# Antibody Fv design against a Bacillales (2Fe-2S) ferredoxin domain-containing protein

Target, a (2Fe-2S) ferredoxin domain-containing protein from Bacillales: MDLEGRSDHFLMCHGKSCTRKGAEAVTNVIRETLAERDPAKTVHTTKTWCNGQCKHGPIVILYPKGTWYRSLTPILAKQLVLATLQQQPFFNHRFYRYTKGRFQKENDPKEG

Starting Fv, numbered sequentially along each chain: VH: EVQLVESGGGLVKPGGSLKLSCAASGFDIDDYHMSWVRQTPEKRLEWVAMIKAGSDKKYYPDSVKGRFTISRDNAKNTLYLQMSSLRSEDTAMYYCARIGNLFGFDYWGQGTLVTVSA VL: DIQMTQSPASQSASLGESVTITCLASQTDSDFVAWYQQKPGKSPQLLIYALSTLEDGVPSRFSGSGSGTKFSFKISSLQAEDFVSYYCQQSLGHRWTFGGGTKLEIK

Computed backbone of the complex, before any changes:
Amino acid sequence: MDLEGRSDHFLMCHGKSCTRKGAEAVTNVIRETLAERDPAKTVHTTKTWCNGQCKHGPIVILYPKGTWYRSLTPILAKQLVLATLQQQPFFNHRFYRYTKGRFQKENDPKEG
Amino acid sequence: EVQLVESGGGLVKPGGSLKLSCAASGFDIDDYHMSWVRQTPEKRLEWVAMIKAGSDKKYYPDSVKGRFTISRDNAKNTLYLQMSSLRSEDTAMYYCARIGNLFGFDYWGQGTLVTVSA
Amino acid sequence: DIQMTQSPASQSASLGESVTITCLASQTDSDFVAWYQQKPGKSPQLLIYALSTLEDGVPSRFSGSGSGTKFSFKISSLQAEDFVSYYCQQSLGHRWTFGGGTKLEIK
């Protein structure tokens, strides 16, 4: 596998708690969507062990941007892939960003 | 609470210029793609400008390219649309809009009316 | 450039009925489709994004579907507040195109 052609990398948690909460279904959708929509193979995926946030699982991390997503569902995972392929931010269930040399926790989403 | 408030609309003669402002609150304007969308008197919706989150990259349809410039001031949390060489077909309600997930416009201001008439 | 042909331009219906509004795009890309409601004197309001995903707080009687170049928006069990205008929108290549709109009127 050649990393020079990659722009993004999903690190998908398969620790015990994330797996119990549905990480396999999330991973399947991510990989299936990439197989269909990323013929140039610009996005890589890796299953990982526990990352310390499994109580909020399933967790997916978008590397190298450093964005963490919590409590993903198959629908949200597909949307995350589509946004990533278009180089646009994805906001649903985003709970950490890496900006200005630090991880920053997200403010509460849409409260109207 | 997310809010977008436009101002600066008015009556202007053909060939004239006008600068619209959109004050944003409840979110950091630099974190989202931001856009201007107009609605003509015939009620058609037309996208007129977008500026990307965290950058100065800008996009325009051919109908306004070269005449309109979108910009933002992150310190004031304010989006701008500079319009020049205005034509009668630019008459519309101009909305400031935030681009959310998968390019949907998830929040809109109330609009500011621009009338181009002799 | 994407062109969006929305039909019908207007539609009469009765309370409790269902209606379907259609948009045809000139180019294929079904993932970046949104639907908006606009009440008289108000700005548009996002109902559906990503073809079929309801925005938070939007009643389940609204739905979206489609594939290829054809997209449908359905309102089931019409309520009095639903008799307003609706717009489709597609995005491709950092460009946005709206359909011409559909005004829904009570019969």
């Amino acid at each position: 596998m050649d990393l020079e052609g990659r722009s993004d990398h999903f690190l998908m948690c398969h620790g015990k708690s994330c797996t119990r909460k549905g990480a396999e279904a999330v991973t399947n959708v991510i990989r299936e969507t990439l197989a269909e929509r990323d013929p140039a193979k610009t996005v890589h995926t890796t299953k990982t062990w526990c990352n310390g946030q499994c109580k909020h699982g399933p967790i997916v991390i978008l590397y190298p941007k450093g964005t963490w997503y919590r409590s993903l569902t198959p629908i949200l995972a597909k949307q995350l892939v589509l946004a990533t392929l278009q180089q646009q931010p994805f906001f649903n269930h985003r709970f950490y960003r890496y900006t200005k040399g630090r991880f920053q926790k997200e403010n509460d989403p849409k409260e109207g | 609470e997310v809010q977008l408030v436009e101002s600066g609309g008015g009556l202007v003669k053909p060939g004239g210029s006008l600068k619209l402002s959109c004050a944003a609150s409840g979110f950091d304007i630099d974190d989202y793609h931001m856009s201007w969308v107009r609605q003509t008197p015939e009620k058609r919706l037309e996208w007129v400008a977008m500026i990307k989150a965290g950058s100065d990259k800008k996009y325009y349809p051919d109908s306004v390219k070269g005449r309109f410039t979108i910009s933002r001031d992150n310190a004031k949390n304010t989006l701008y649309l500079q319009m020049s060489s205005l034509r009668s077909e630019d008459t519309a309600m101009y909305y400031c809009a935030r681009i959310g997930n998968l390019f949907g416009f998830d929040y809109w201001g109330q609009g500011t009316l621009v009338t181009v008439s002799a | 450039d994407i062109q969006m042909t929305q039909s019908p331009a207007s539609q009469s219906a009765s309370l409790g009925e269902s209606v379907t509004i259609t948009c045809l795009a000139s180019q294929t890309d079904s993932d970046f489709v949104a639907w908006y409601q606009q009440k008289p004197g108000k700005s548009p309001q996002l109902l559906i994004y990503a073809l079929s995903t309801l925005e938070d707080g939007v009643p389940s009687r609204f739905s979206g579907s489609g594939s290829g170049t054809k997209f449908s928006f359905k309102i089931s069990s019409l309520q009095a507040e639903d008799f307003v205008s609706y717009y489709c929108q597609q995005s491709l290549g950092h460009r946005w195109t709206f359909g011409g709109g559909t005004k829904l009127e009570i019969k």

All structures and effects on binding described here were predicted by computation, not measured.

## 1. Heavy-chain N101D and Y107R

In CDR-H3, Asn101 packed on target Phe90 and Phe91 and hydrogen-bonded to Asn92 and the Phe91 backbone, while Tyr107 had no steady contact. With both swaps, predicted binding came out stronger than for the starting design, and this mutant became the reference.

Asp101 kept the packing and bonded to the backbones of both Phe91 and Asn92. Arg107 grazed target Gly112, and heavy-chain Leu102 gained packing on Phe90. A carboxylate accepts backbone hydrogen bonds well, which may have helped, but neither swap was tested alone.

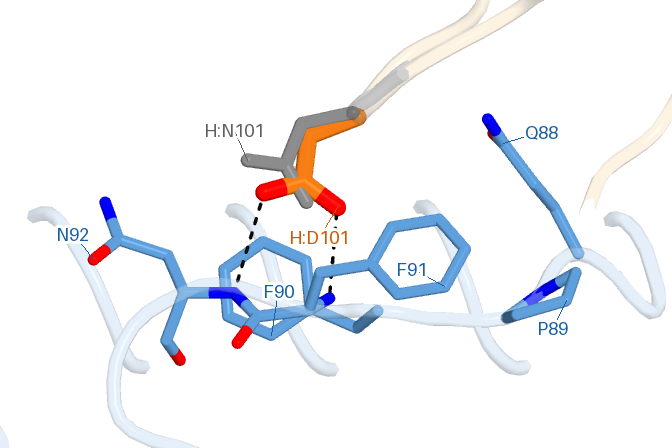
Heavy-chain N101D beside target Phe90, Phe91 and Asn92, with the old side chain gray, the new one orange and target residues blue. Throughout, dashed lines are the polar contacts of just the one model drawn; some don't hold up in repeat predictions, and the text doesn't count them.

## 2. Light-chain A50L

Ala50 in CDR-L2 lightly touched target Gln79. The A50L mutant was predicted to engage the target far less strongly than the reference did. It could not be placed with confidence, perhaps because leucine needed more room than the target helix left.

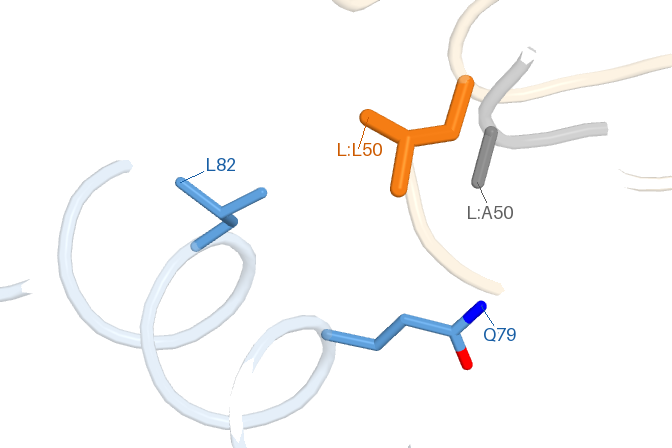
Light-chain A50L near target Gln79 and Leu82.

## 3. Heavy-chain L102H

Leu102 in CDR-H3 packed on target Gln79, Leu82 and Phe90, and its backbone bonded to Gln88. The prediction flagged L102H for a large affinity loss. No reliable pose emerged. A rigid, polar imidazole was probably a poor match for this largely hydrophobic patch.

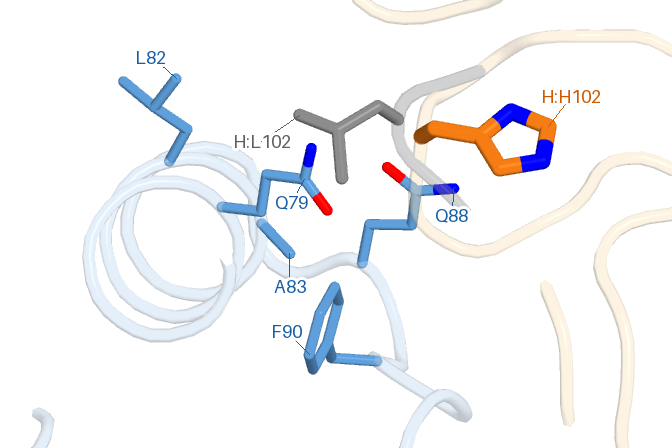
Heavy-chain L102H, laid onto the earlier design's pose, among target Gln79, Leu82, Gln88 and Phe90.

## 4. Heavy-chain D101V

Asp101 lay against target Phe90 and Phe91 and bonded to the backbone of Phe91 and Asn92. Predicted affinity following D101V turned out far lower, and the binding mode became uncertain. Valine's side chain cannot hydrogen-bond, so the position likely needed the polar group that asparagine and aspartate both offered.

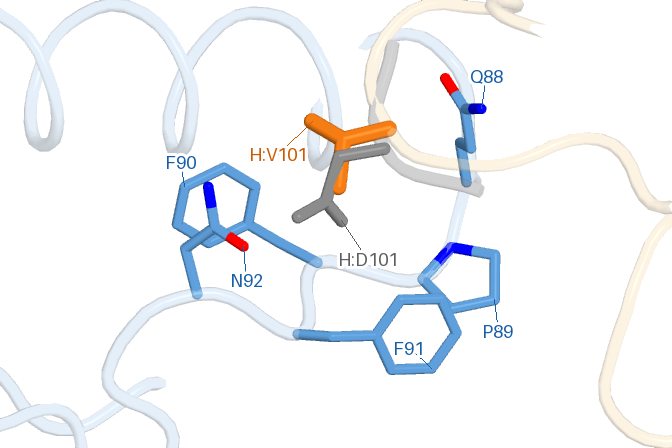
Heavy-chain D101V beside target Phe90, Phe91 and Asn92.

## 5. Heavy-chain R107Y and light-chain L92E

Heavy-chain Arg107 only brushed target Gly112, and light-chain Leu92 in CDR-L3 had no steady partner. In the double mutant, predicted recognition of the target was essentially intact, and the reference was kept.

Neither new residue made a lasting contact. Restoring Tyr107 at no apparent cost suggested that Asp101 mattered more in the first mutant, although L92E could have masked an effect.

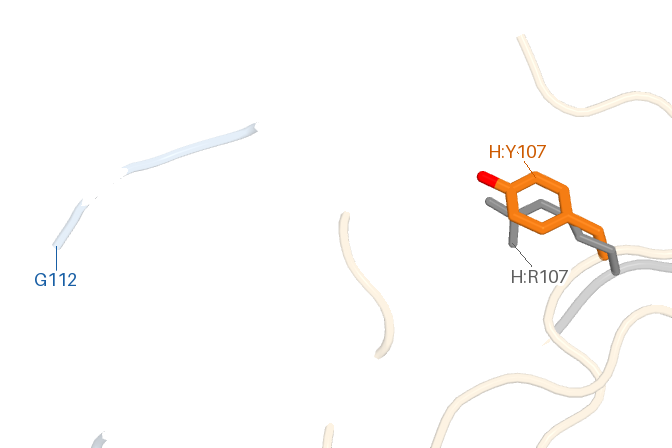
Heavy-chain R107Y near target Gly112.

## 6. Heavy-chain D31E

Asp31 in CDR-H1 formed a salt bridge with Arg97 on a target strand. With D31E, predicted binding came out about equal to the reference, so Asp31 stayed.

Glu31 kept that bridge, packed on Arg97 and also paired with target Arg94. The added contacts brought no clear benefit, possibly because they had to restrain a longer, more flexible side chain.

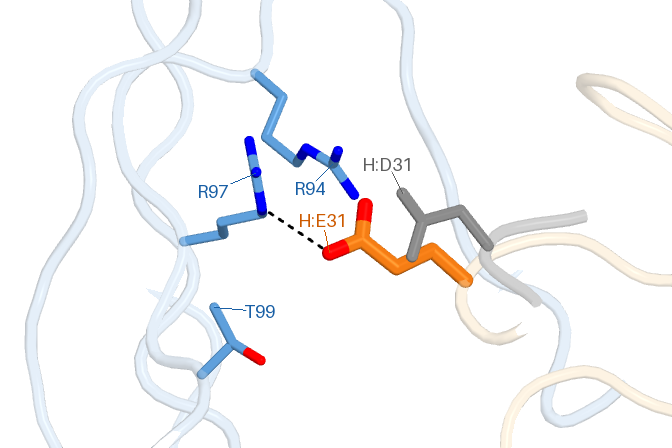
Heavy-chain D31E with target Arg94 and Arg97.

## 7. Heavy-chain L102F and R107E

Leu102 sat against target Gln79, Leu82 and Phe90, and Arg107 skimmed Gly112. This mutant was predicted to engage the target much less strongly than the reference did, and it had no dependable pose.

Phenylalanine may have fitted leucine's site as poorly as histidine seemed to. Glu107 could also have been repelled by the target's acidic C-terminal end, and the two effects could not be separated.

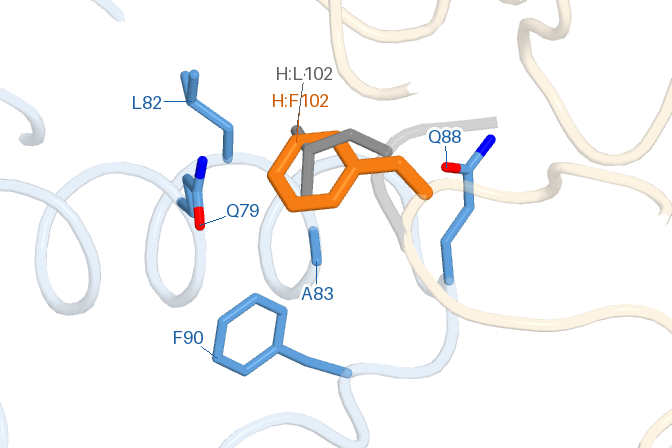
Heavy-chain L102F among target Gln79, Leu82 and Phe90.

## 8. Light-chain D31N and Y49R

Asp31 in CDR-L1 formed a salt bridge with target Arg37 and packed on Leu82. Framework Tyr49 had only slight contact with target Gln79 and Asn92. The pair drew a flag for a large predicted loss of affinity.

The model found no convincing placement. One swap removed a negative charge and the other added a positive one, plausibly a poor change facing target Arg37 and Lys78, but either could have been responsible.

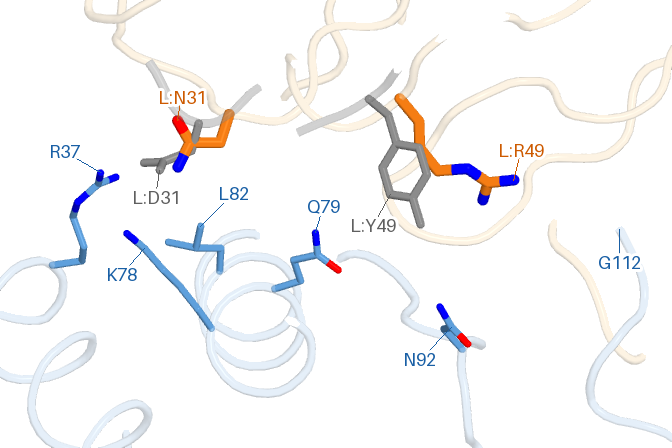
Light-chain D31N and Y49R with target Arg37, Lys78, Gln79, Leu82 and Asn92.

## 9. Heavy-chain K52Y and light-chain F32I

Heavy-chain Lys52 in CDR-H2 grazed target Gln87, while light-chain Phe32 in CDR-L1 packed on Leu82 and Gln86. Predicted affinity following these swaps turned out lower, and both were dropped.

Tyr52 merely brushed Gln86 and Gln87. Ile32 lost Leu82 and scarcely reached Gln86. Losing the ring's broad contact with the target helix was a likely cause, though K52Y may have contributed.

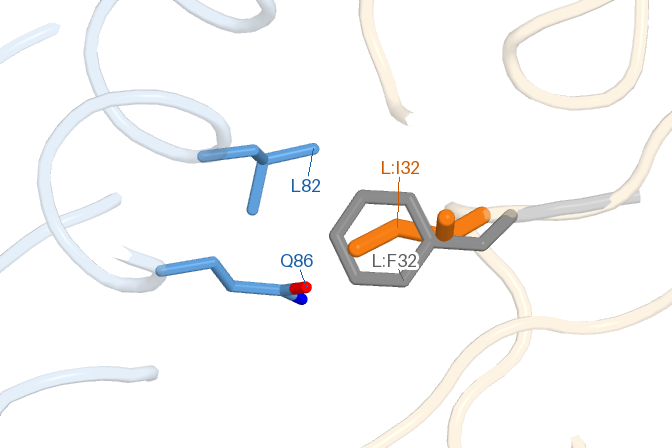
Light-chain F32I beside target Leu82 and Gln86.

## 10. Heavy-chain Y32W

Tyr32 in CDR-H1 packed on target Phe91. In the Y32W mutant, predicted recognition of the target was better, and it became the reference.

Trp32 held Phe91 and also reached Pro109 and Lys110, so the larger ring probably helped by spanning the target's loop and C-terminal segment. Heavy-chain Arg98 gained packing on Lys110 and a bond to its backbone. Target Gln88 gained a hydrogen bond from heavy-chain His33 but lost those to the backbone of heavy-chain Gly100, Leu102 and Phe103.

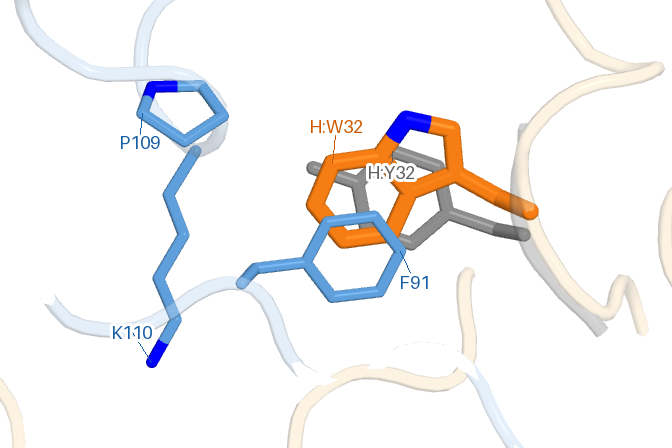
Heavy-chain Y32W with target Phe91, Pro109 and Lys110.

## 11. Light-chain T53I

Thr53 in CDR-L2 hydrogen-bonded to target Gln79. With T53I, predicted binding came out far weaker than for the reference, and the pose was unresolved. Isoleucine kept threonine's branching but replaced its hydroxyl with hydrocarbon, probably depriving Gln79 of a partner while crowding it.

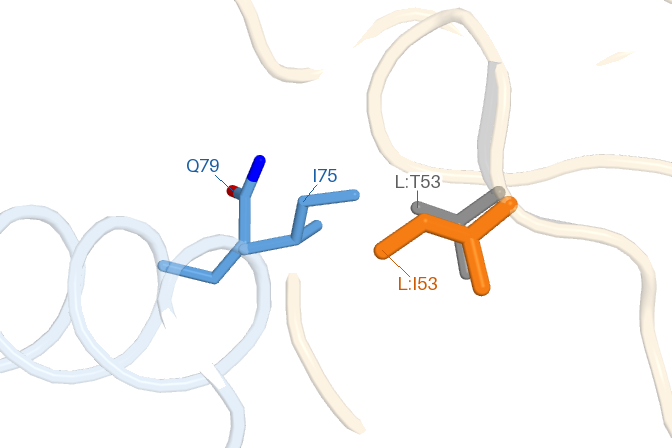
Light-chain T53I near target Ile75 and Gln79.

## 12. Heavy-chain W32L

Trp32 rested on target Phe91, Pro109 and Lys110. The W32L mutant was predicted to engage the target far less strongly than the reference did. With no trustworthy pose, the cause could only be inferred: leucine lacked the flat aromatic face that tyrosine and tryptophan had presented to Phe91.

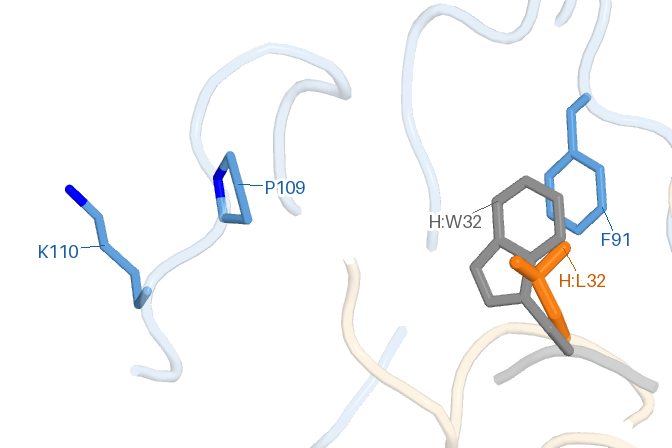
Heavy-chain W32L with target Phe91, Pro109 and Lys110.

## 13. Heavy-chain I99V

Ile99 in CDR-H3 made only glancing contact with target Phe91. The prediction flagged I99V for an affinity gain, and this mutant became the reference.

Val99 lightly touched Gln88 and Phe91, but most changes lay elsewhere. Heavy-chain Lys52 bonded to target Gln87, Ala53 packed on Pro89, and the Gly100 backbone regained Gln88. Heavy-chain Trp32 lost Pro109, while heavy-chain His33 and light-chain His94 lost hydrogen bonds to Gln88. The smaller side chain may have let the target loop settle differently, though its own contacts did not explain the gain.

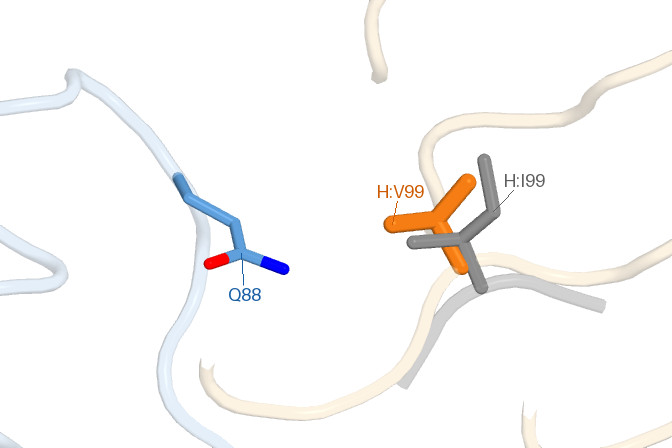
Heavy-chain I99V near target Gln88.

## 14. Heavy-chain F103D

Phe103 in CDR-H3 packed on target Gln86 and Gln88, and its backbone bonded to Gln88. Predicted affinity following F103D turned out much lower.

Asp103 hydrogen-bonded to Gln88 but lost the packing. Heavy-chain His33, Lys52 and Ala53 also lost their respective contacts with target Gln88, Gln87 and Pro89. Although glutamines are polar, these apparently needed a broad surface to lie against.

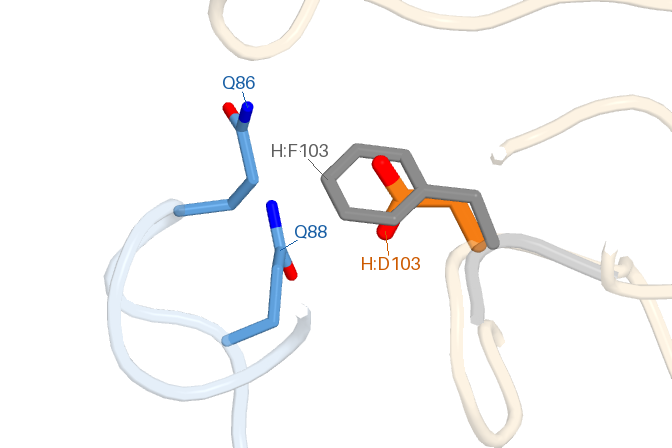
Heavy-chain F103D beside target Gln86 and Gln88.

## 15. Heavy-chain R98M

Arg98 in CDR-H3 hydrogen-bonded to the backbone of target Lys110. In the R98M mutant, predicted recognition of the target was far poorer.

Met98 made no steady contact. Heavy-chain Val2 lost target Glu111, Trp32 lost Lys110, and Lys52 lost Gln87. Arginine's guanidinium probably pinned the target's C-terminal segment in a way methionine could not.

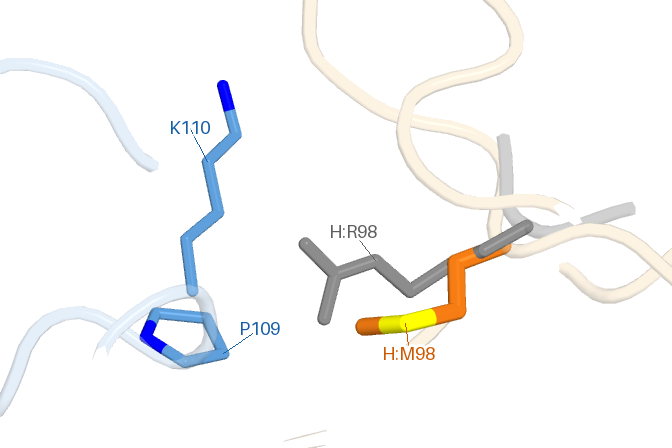
Heavy-chain R98M near target Pro109 and Lys110.

## 16. Heavy-chain D31E and D101Y

Asp31 paired with target Arg97. Asp101 packed on Phe90 and Phe91, bonded to the Phe91 and Asn92 backbone, and in this reference also formed a salt bridge with Lys110. With both swaps, predicted binding came out far weaker than for the reference, and no pose was credible.

D31E alone had been neutral in an earlier reference, making D101Y the likelier cause. Tyrosine's bulk and distant hydroxyl probably could not reproduce the short-range bonds of aspartate or asparagine.

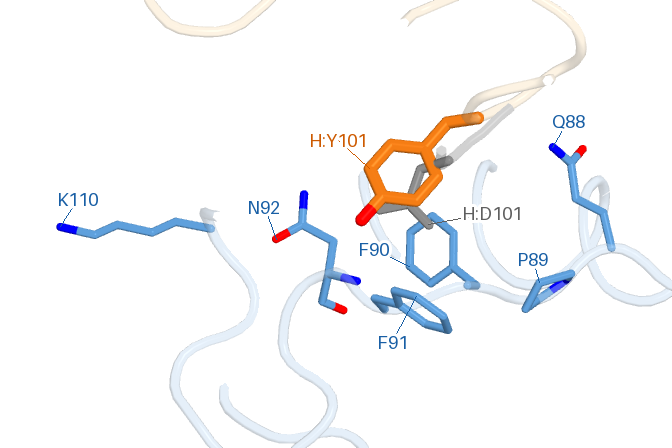
Heavy-chain D101Y with target Phe90, Phe91, Asn92 and Lys110.

## The best design and what the target wants

The best design was mutant 13, carrying heavy-chain Y32W, I99V, N101D and Y107R. It had a confidently modelled interface and far better predicted binding than the start.

Final Fv: VH: EVQLVESGGGLVKPGGSLKLSCAASGFDIDDWHMSWVRQTPEKRLEWVAMIKAGSDKKYYPDSVKGRFTISRDNAKNTLYLQMSSLRSEDTAMYYCARVGDLFGFDRWGQGTLVTVSA VL: DIQMTQSPASQSASLGESVTITCLASQTDSDFVAWYQQKPGKSPQLLIYALSTLEDGVPSRFSGSGSGTKFSFKISSLQAEDFVSYYCQQSLGHRWTFGGGTKLEIK

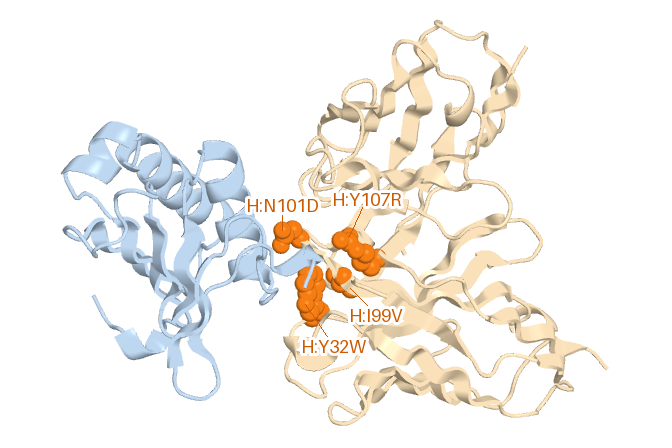
The whole final complex, with the target pale blue, the binder pale orange and side chains that differ from the start as orange spheres.

The predictions favored a close fit of CDR-H3 to the target's Gln87–Asn92 loop and the preceding helix. On the heavy chain, that meant a short hydrogen-bonding residue, probably aspartate, at 101, leucine at 102 against Leu82 and Phe90, phenylalanine at 103 against Gln86 and Gln88, and valine over isoleucine at 99. A large aromatic at heavy-chain 32 and arginine at 98 held the Lys110 region, while either acid served at heavy-chain 31 opposite Arg97.

On the light chain, they favored small Ala50 and hydrogen-bonding Thr53 beside target Gln79. Less certainly, since the evidence came from paired swaps, they supported acidic Asp31 facing Arg37 and Lys78, aromatic Phe32 on Leu82, and keeping Tyr49.

The changes to avoid, by these predictions, were hydrophobic replacements for hydrogen-bonding side chains, added bulk at light-chain 50, rings at heavy-chain 102, and loss of the rings at heavy-chain 32 and 103.